Side-chain swaps in a minibinder for a mycobacterial SMP-30/Gluconolactonase/LRE-like protein

The target is an SMP-30/Gluconolactonase/LRE-like region domain-containing protein from a Mycobacterium species, or possibly one domain of it.

Target sequence: MKRVLRLARGSASPTALPFNAIDPNGVAVDFNDGLYIVDSGGKQVLELAPGATTPTVLPFTGLKLPTRVSVDTSGRVYVVDLHTNRVLEWDRGASVPIVLPFNDLKDPSSVTVDSTGNVYVDDGLHFRILKLPVQ

Starting binder sequence: MSELRRFLRERAREVYEGFVEHFGRPPTREELGARYQKFFNILPPGARDIHLEELQEFLLQQVGFSPEEADDFLEENFGDFLDSR

In silico complex, binder last:
């Protein structure tokens, strides 16, 4: 069984978190200590609220090989789907995510977002870093 | 053949071809290793073995490695992963 572990500051040993993922990969933490995991094997993104014992599945439907997740200061969640070469954004409260207009990505390897909301993607096979400015 | 394996097979080829397209020359052995390590590191653990199988076949059939050269290349670049399983 593959596990997601937390090492508390000052603790001698980690503890397992209750994600029950098939093949966990990327992880992110929001400002409220909410945790986000990409479960690449389950083709899903999981959220664990602070203190919760059960994760929830975020509404990223149709993923083929999700690999990375990031979250911004407004709680929007960003996911890289390596197989489709897409970056998706889910705005909290929305029923579905949107595909961000990063045209012509090839093997996007990471996504991050700055405090202003600009989104950055490492577009690996095209040897470039792309920025999507905030609206 | 699974959709995942087909994807990983095509990526083994496209990492090589993308380098050639961008730089106008084949990669050195060290450059090739670095590019495949970068792609390997974005994969989830469950996809890594499949990708290395497909990479080995690509090296043998398309790049012209001997079986020994392919084995040496994989050990050089992924030996920590291979030794830990």
């Amino acid at each position: 069984m593959k596990r997601v572990l937390r090492l508390a500051r000052g603790s001698a040993s980690p503890t397992a978190l209750p994600f029950n993922a098939i093949d966990p990969n990327g992880v992110a933490v929001d400002f409220n200590d909410g945790l986000y995991i990409v479960d690449s094997g389950g083709k899903q993104v999981l959220e664990l609220a602070p203190g919760a014992t059960t994760p929830t599945v975020l509404p990223f439907t149709g993923l083929k090989l999700p690999t990375r997740v990031s979250v911004d200061t407004s709680g929007r969640v960003y996911v890289v789907d390596l197989h489709t070469n897409r970056v998706l954004e889910w705005d909290r409260g929305a029923s579905v995510p949107i595909v961000l207009p990063f045209n012509d990505l090839k093997d996007p390897s990471s996504v991050t977002v700055d405090s202003t909301g600009n989104v950055y993607v490492d577009d690996g096979l095209h040897f470039r870093i792309l920025k999507l400015p905030v609206q | 053949m699974s959709e995942l394996r087909r994807f990983l097979r095509e990526r083994a080829r496209e990492v090589y071809e993308g380098f050639v397209e961008h730089f106008g020359r084949p990669p050195t052995r060290e450059e090739l290793g670095a590019r495949y390590q970068k792609f390997f590191n974005i994969l989830p653990p469950g996809a890594r073995d499949i990708h290395l199988e497909e990479l080995q076949e690509f090296l043998l059939q398309q790049v012209g490695f001997s079986p020994e050269e392919a084995d040496d290349f994989l050990e050089e670049n992924f030996g920590d992963f291979l030794d830990s399983r």

All structures and binding outcomes described here are computed predictions, not measurements.

Round 1 makes the swap F7D in the binder's first helix, and the modelled complex seems more loosely bound. F7 rests against the target's L65, L82 and H83, whereas D7 reaches only H83, to which it forms a hydrogen bond. A short, charged side chain probably cannot replace a ring on this largely nonpolar patch. Binder E3 also loses its salt bridge to target K64.

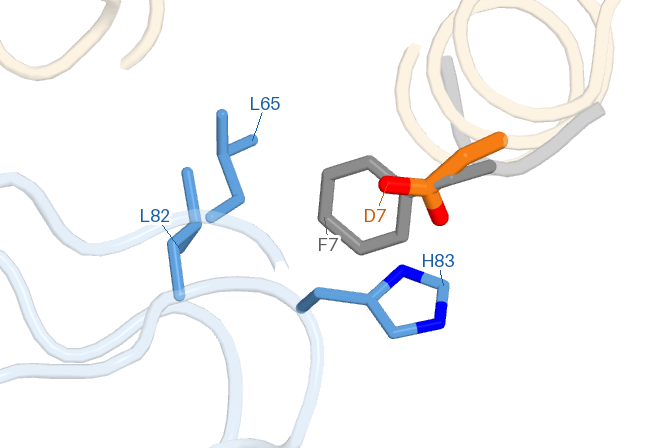
F7D beside target L65, L82 and H83, with the old side chain in gray, the new one in orange and target residues in blue. Dashes in these pictures mark polar contacts in a single prediction; a bond that most other predictions lack is treated as absent in the text.

In the F7K variant of round 2, predicted recognition of the target is poorer than in the starting design. Lysine keeps contact with target H83 but leaves L65 and L82, and binder F39 also slips off L82. A longer side chain of the opposite charge thus appears no better suited to the leucines.

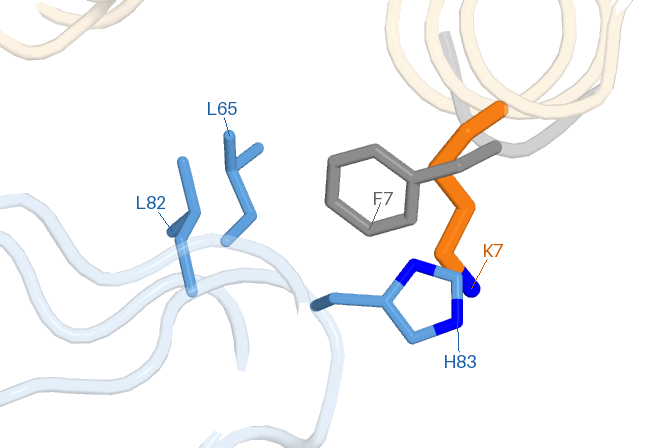
F7K with target L65, L82 and H83.

Round 3 combines F7R with F19M, also in helix 1, and the pair weakens the predicted association relative to the starting design. R7 hydrogen-bonds to the backbone of target H83 but gives up both leucines. M19, like F19, only grazes target F127, while binder F23 loses its contact with that ring. The effects of the two swaps cannot be separated here.

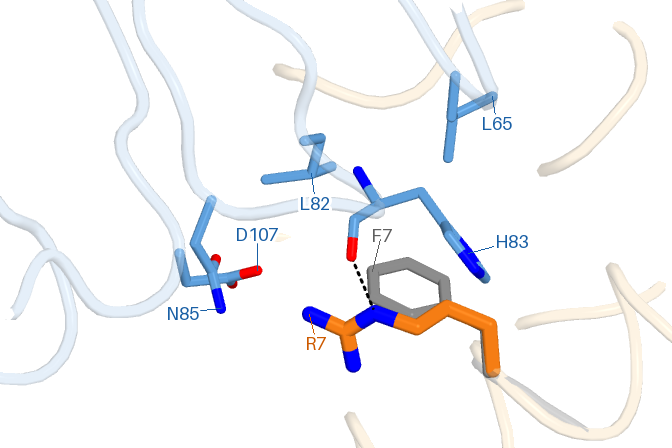
F7R with target L65, L82, H83, N85 and D107.

If I42R in helix 2 and F81W in helix 4 are made together, as in round 4, the binder is expected to bind better. R42 keeps the backbone hydrogen bond to target N25 and the contact with S109, trades L82 for R68, and adds a salt bridge to D107. Binder R11 gains a hydrogen bond to target N85 and no longer sits near the like-charged K106. Position 81 makes no lasting target contact with either ring. Neither swap can be credited alone, and both are carried forward.

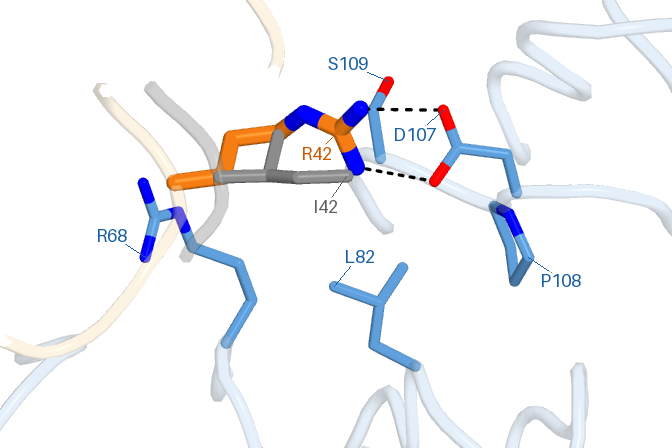
I42R with target R68, L82, D107, P108 and S109.

Round 5 tests F7R alone on this new background, and the variant is predicted to bind far less strongly than the best design so far. The prediction yields no reliable bound arrangement, so new contacts cannot be described. Removing the ring from target L65, L82 and H83 is a plausible cause.

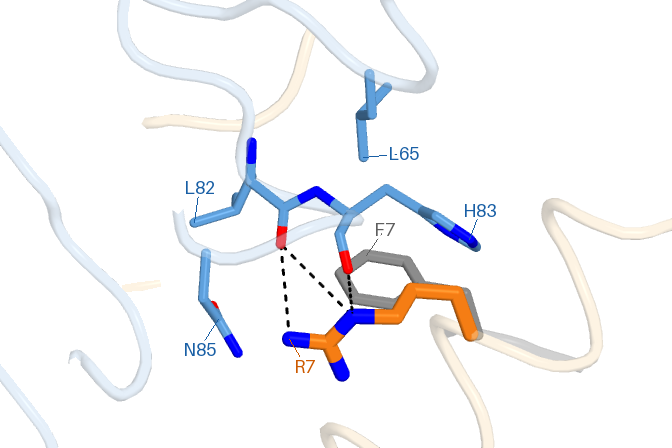
F7R with target L65, L82, H83 and N85.

With G18A in helix 1, the swap of round 6, the modelled complex seems more tightly bound. G18 lies at the fringe of target F127, whereas the methyl group of A18 settles against L125. Binder E14 and F39 also gain contacts with target K106 and D107, respectively. Alanine plausibly fills a small nonpolar gap, and it generally stabilizes a helix better than glycine does. The swap is kept.

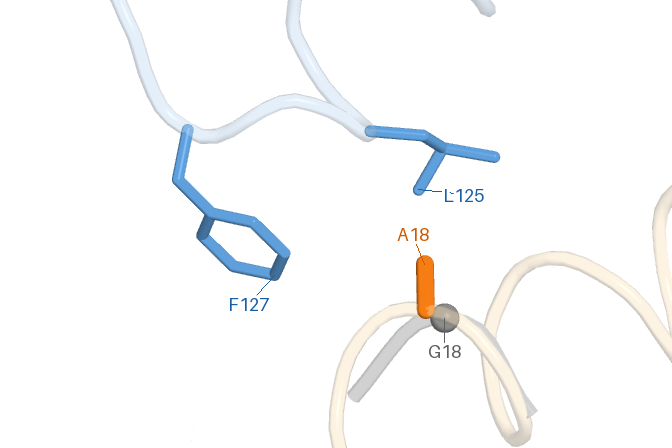
G18A with target L125 and F127.

In the L43H variant of round 7, predicted recognition is far poorer than in the best design so far. L43, in the loop after helix 2, only brushes target N25, L65 and L82. H43 lies against L82 and hydrogen-bonds to D107, but the hydrogen bonds from binder R42 to target N25 and from binder R11 to target N85 disappear, and binder F39 shifts from L82 toward G124 and L125. The polar ring seems to make its contacts by unsettling its neighbours.

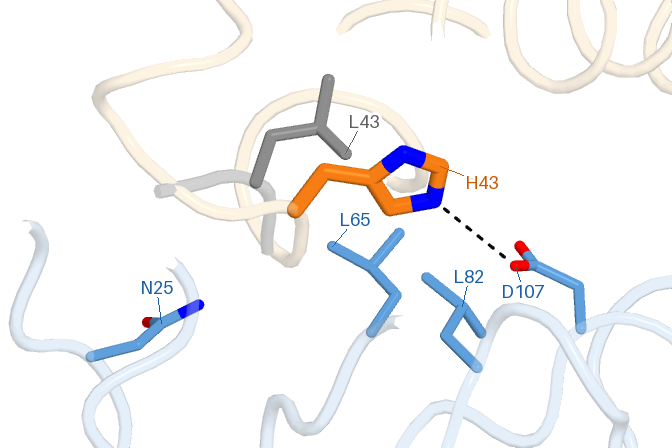
L43H with target N25, L65, L82 and D107.

Relative to the best design so far, E14L in round 8 weakens the predicted association. This helix 1 position stays against target K106, and leucine adds contact with L125, but binder R35 loses its hydrogen bond to the backbone of target G124. Leucine also cannot pair with the charge of K106, as glutamate does in the starting design, which may outweigh the added nonpolar contact.

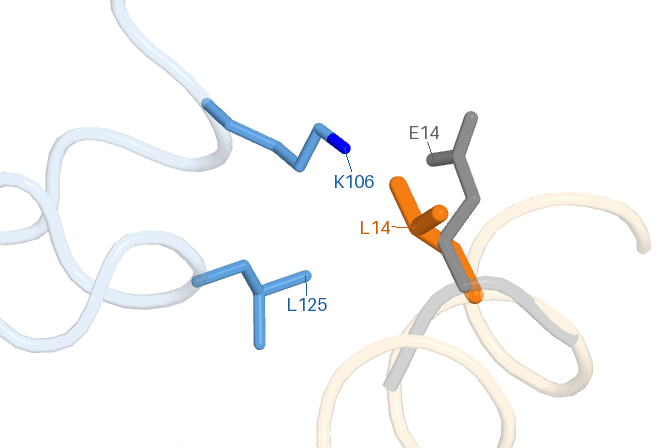
E14L with target K106 and L125.

If L43T is made, as in round 9, the binder is expected to bind worse. Threonine retains only a faint contact with target N25. Next to it, binder R42 leaves target R68, and binder P44 leaves D23 and N25 while picking up T67. Together with L43H, this suggests that leucine holds the loop in shape despite touching the target so lightly.

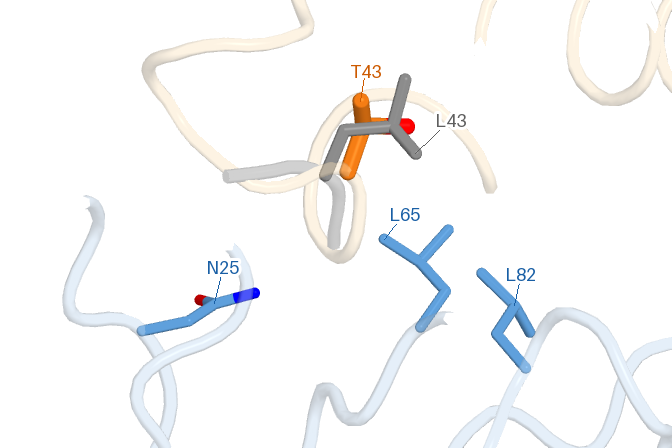
L43T with target N25, L65 and L82.

The F7Y variant of round 10 is predicted to bind less strongly than the best design so far. Tyrosine meets target L65, L82 and H83 just as phenylalanine does, so the contacts do not explain the result. The added hydroxyl may be costly to bury in this patch.

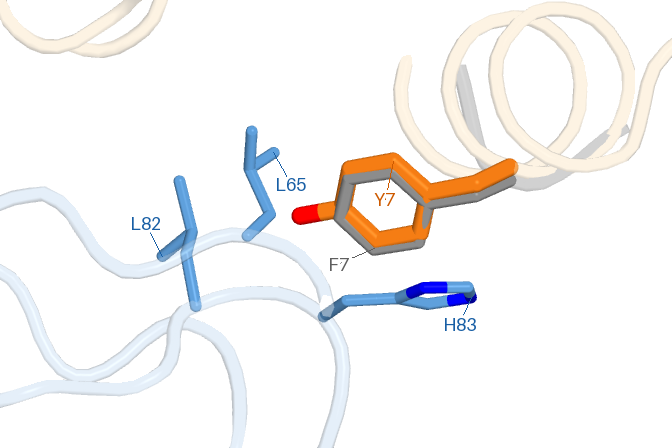
F7Y with target L65, L82 and H83.

With R11Q in helix 1, tested in round 11, the modelled complex seems more loosely bound. R11 lies against target D107, forms a salt bridge with it and hydrogen-bonds to N85. The shorter, neutral glutamine only skims D107 and L125, and the loss of those polar links is the likely cause.

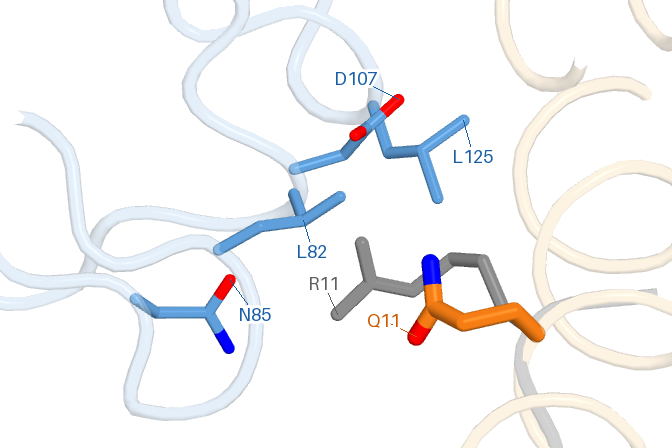
R11Q with target L82, N85, D107 and L125.

Round 12 pairs R11K with A47D in helix 3, and predicted recognition is poorer than in the best design so far. Lysine keeps the positive charge but, like glutamine, forms neither the salt bridge to target D107 nor the hydrogen bond to N85. Position 47 exchanges a marginal contact with target D23 for one with L65. The reach and branched tip of arginine may matter beyond its charge, although A47D could share in the loss.

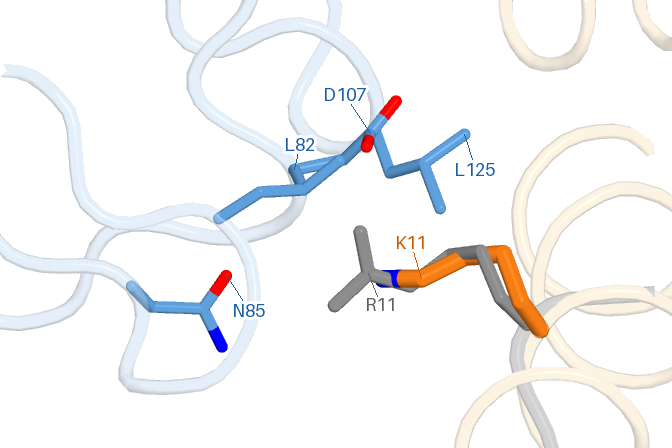
R11K with target L82, N85, D107 and L125.

Round 13 combines F7T with the loop swap P44V, and the pair greatly weakens the predicted association relative to the best design so far. No dependable model of the complex emerges. The swaps remove both the ring on target L65, L82 and H83 and the rigid proline that sits against target D23, N25, S40 and L65, so either or both may be responsible.

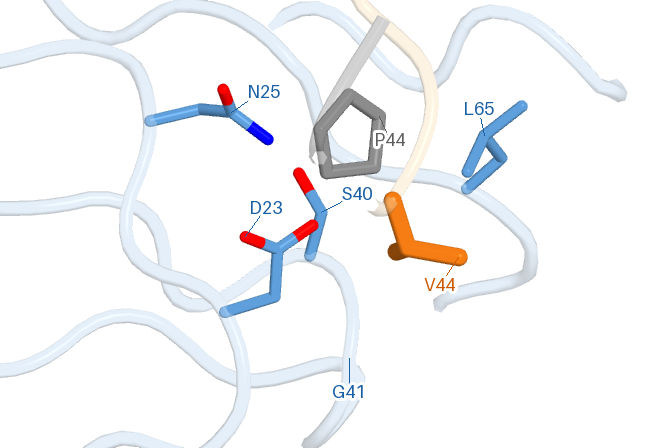
P44V with target D23, N25, S40, G41 and L65.

If R42T is made, as in round 14, the binder is expected to bind better. Threonine preserves the backbone hydrogen bond to target N25 and the contact with S109, while giving up R68 and the salt bridge to D107. Binder K38 gains a hydrogen bond to S109 and binder F19 closes onto target F127, though binder E3 and F39 leave H83 and L82, respectively. A compact side chain may make room for K38 and avoid placing a positive charge beside R68. The salt bridge from position 42 appears dispensable, and T42 is carried forward.

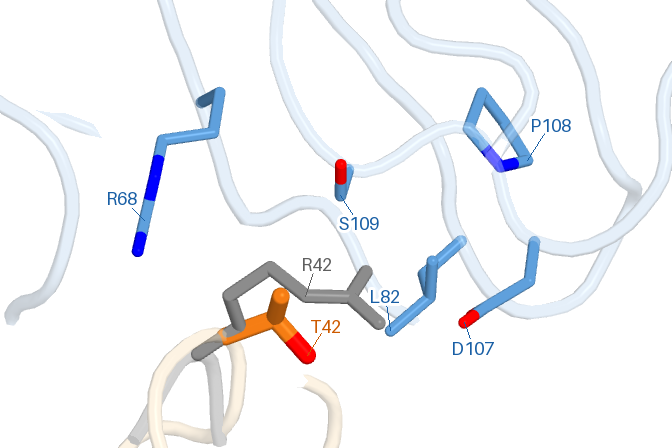
R42T with target R68, L82, D107, P108 and S109.

Round 15 returns to F7K on the updated design, and the variant is predicted to bind far less strongly. K7 lies against target H83 and hydrogen-bonds to its backbone, but again abandons L65 and L82. Binder E3 and F39 regain their contacts with H83 and L82, which apparently does not make up for the missing ring.

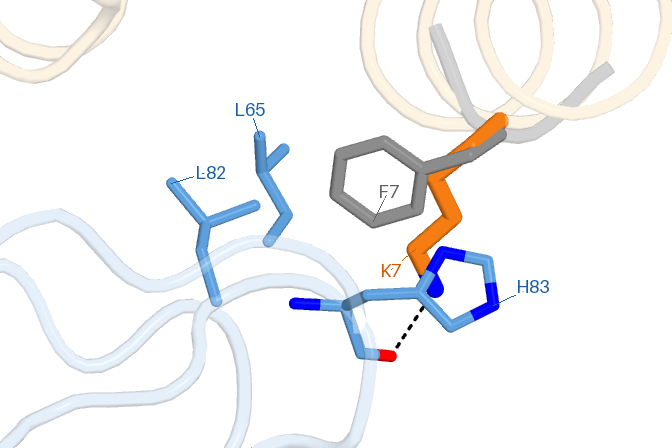
F7K with target L65, L82 and H83.

With F19L in round 16, the modelled complex seems about as tightly bound as the best design so far. Leucine maintains the contact with target F127, suggesting that this position does not need an aromatic ring. Binder F23 loses touch with F127 and binder K38 loses its hydrogen bond to target S109, with little net effect. F19 is retained.

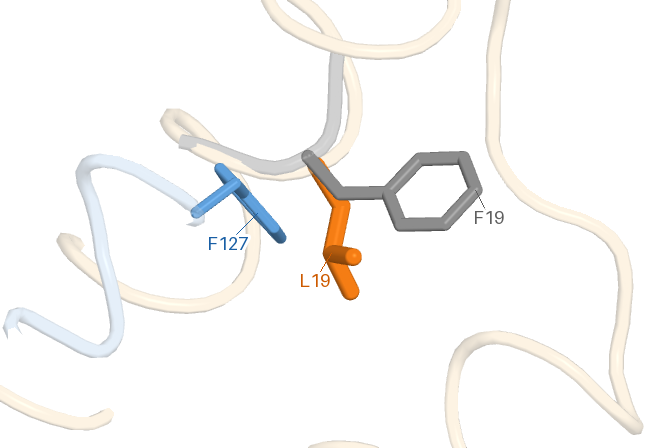
F19L with target F127.

In the F7L variant of round 17, predicted recognition is poorer than in the best design so far. Leucine is nonpolar, yet it contacts only target H83, leaving L65 and L82. Binder R11 gains a hydrogen bond to the L82 backbone but moves near the like-charged target K106. Nonpolar character alone seems insufficient without the breadth of the phenyl ring.

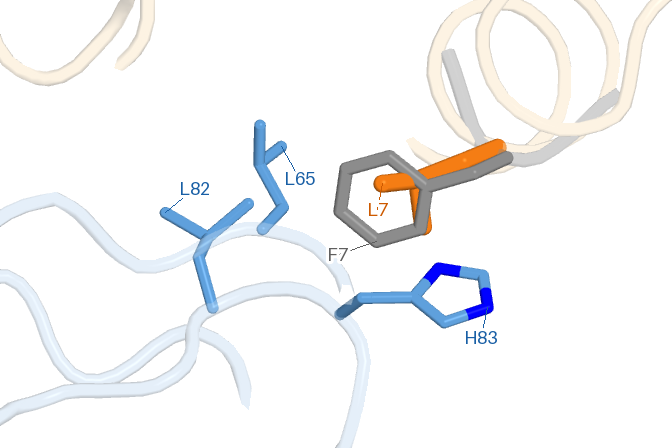
F7L with target L65, L82 and H83.

The best design overall is that of round 14, which differs from the start by G18A, I42T and F81W. It is predicted to bind far better than the starting design, and its interface is modelled with confidence.

Final binder sequence: MSELRRFLRERAREVYEAFVEHFGRPPTREELGARYQKFFNTLPPGARDIHLEELQEFLLQQVGFSPEEADDFLEENFGDWLDSR

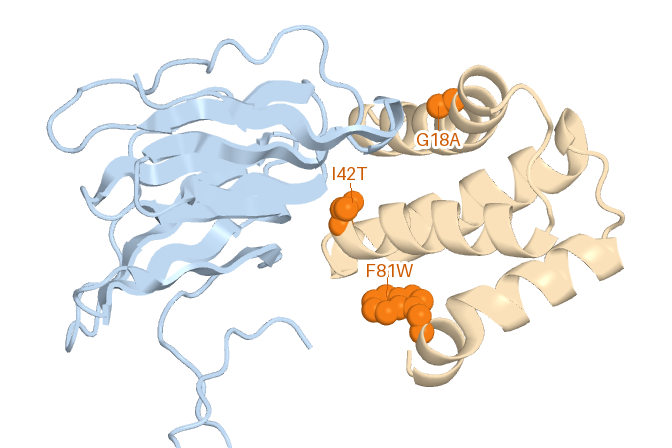
The whole final complex, with the target in pale blue, the binder in pale orange and the side chains that differ from the start as orange spheres.

Against this target, the predictions favor phenylalanine at binder position 7, spanning target L65, L82 and H83. They favor arginine at 11, linked to target D107 and N85, and glutamate at 14, paired with target K106. Alanine is preferred to glycine at 18, against target L125, while either phenylalanine or leucine serves at 19, against F127. At 42 they favor a compact threonine beside target S109, with its backbone bonded to N25, followed by leucine at 43. Binder P44 sits against target D23, N25, S40 and L65, but its role and that of W81 are not tested in isolation. Binder K38 on target D122 and S109, and binder H22, F23 and R35 around target F127, also support the modelled interface but are never varied.

The predictions argue against charged, smaller or hydroxyl-bearing replacements for F7, polar replacements for L43, and swaps that sacrifice the charge pairing at 11 or 14. An added hydrogen bond or nonpolar contact does not by itself improve predicted binding when it displaces these interactions.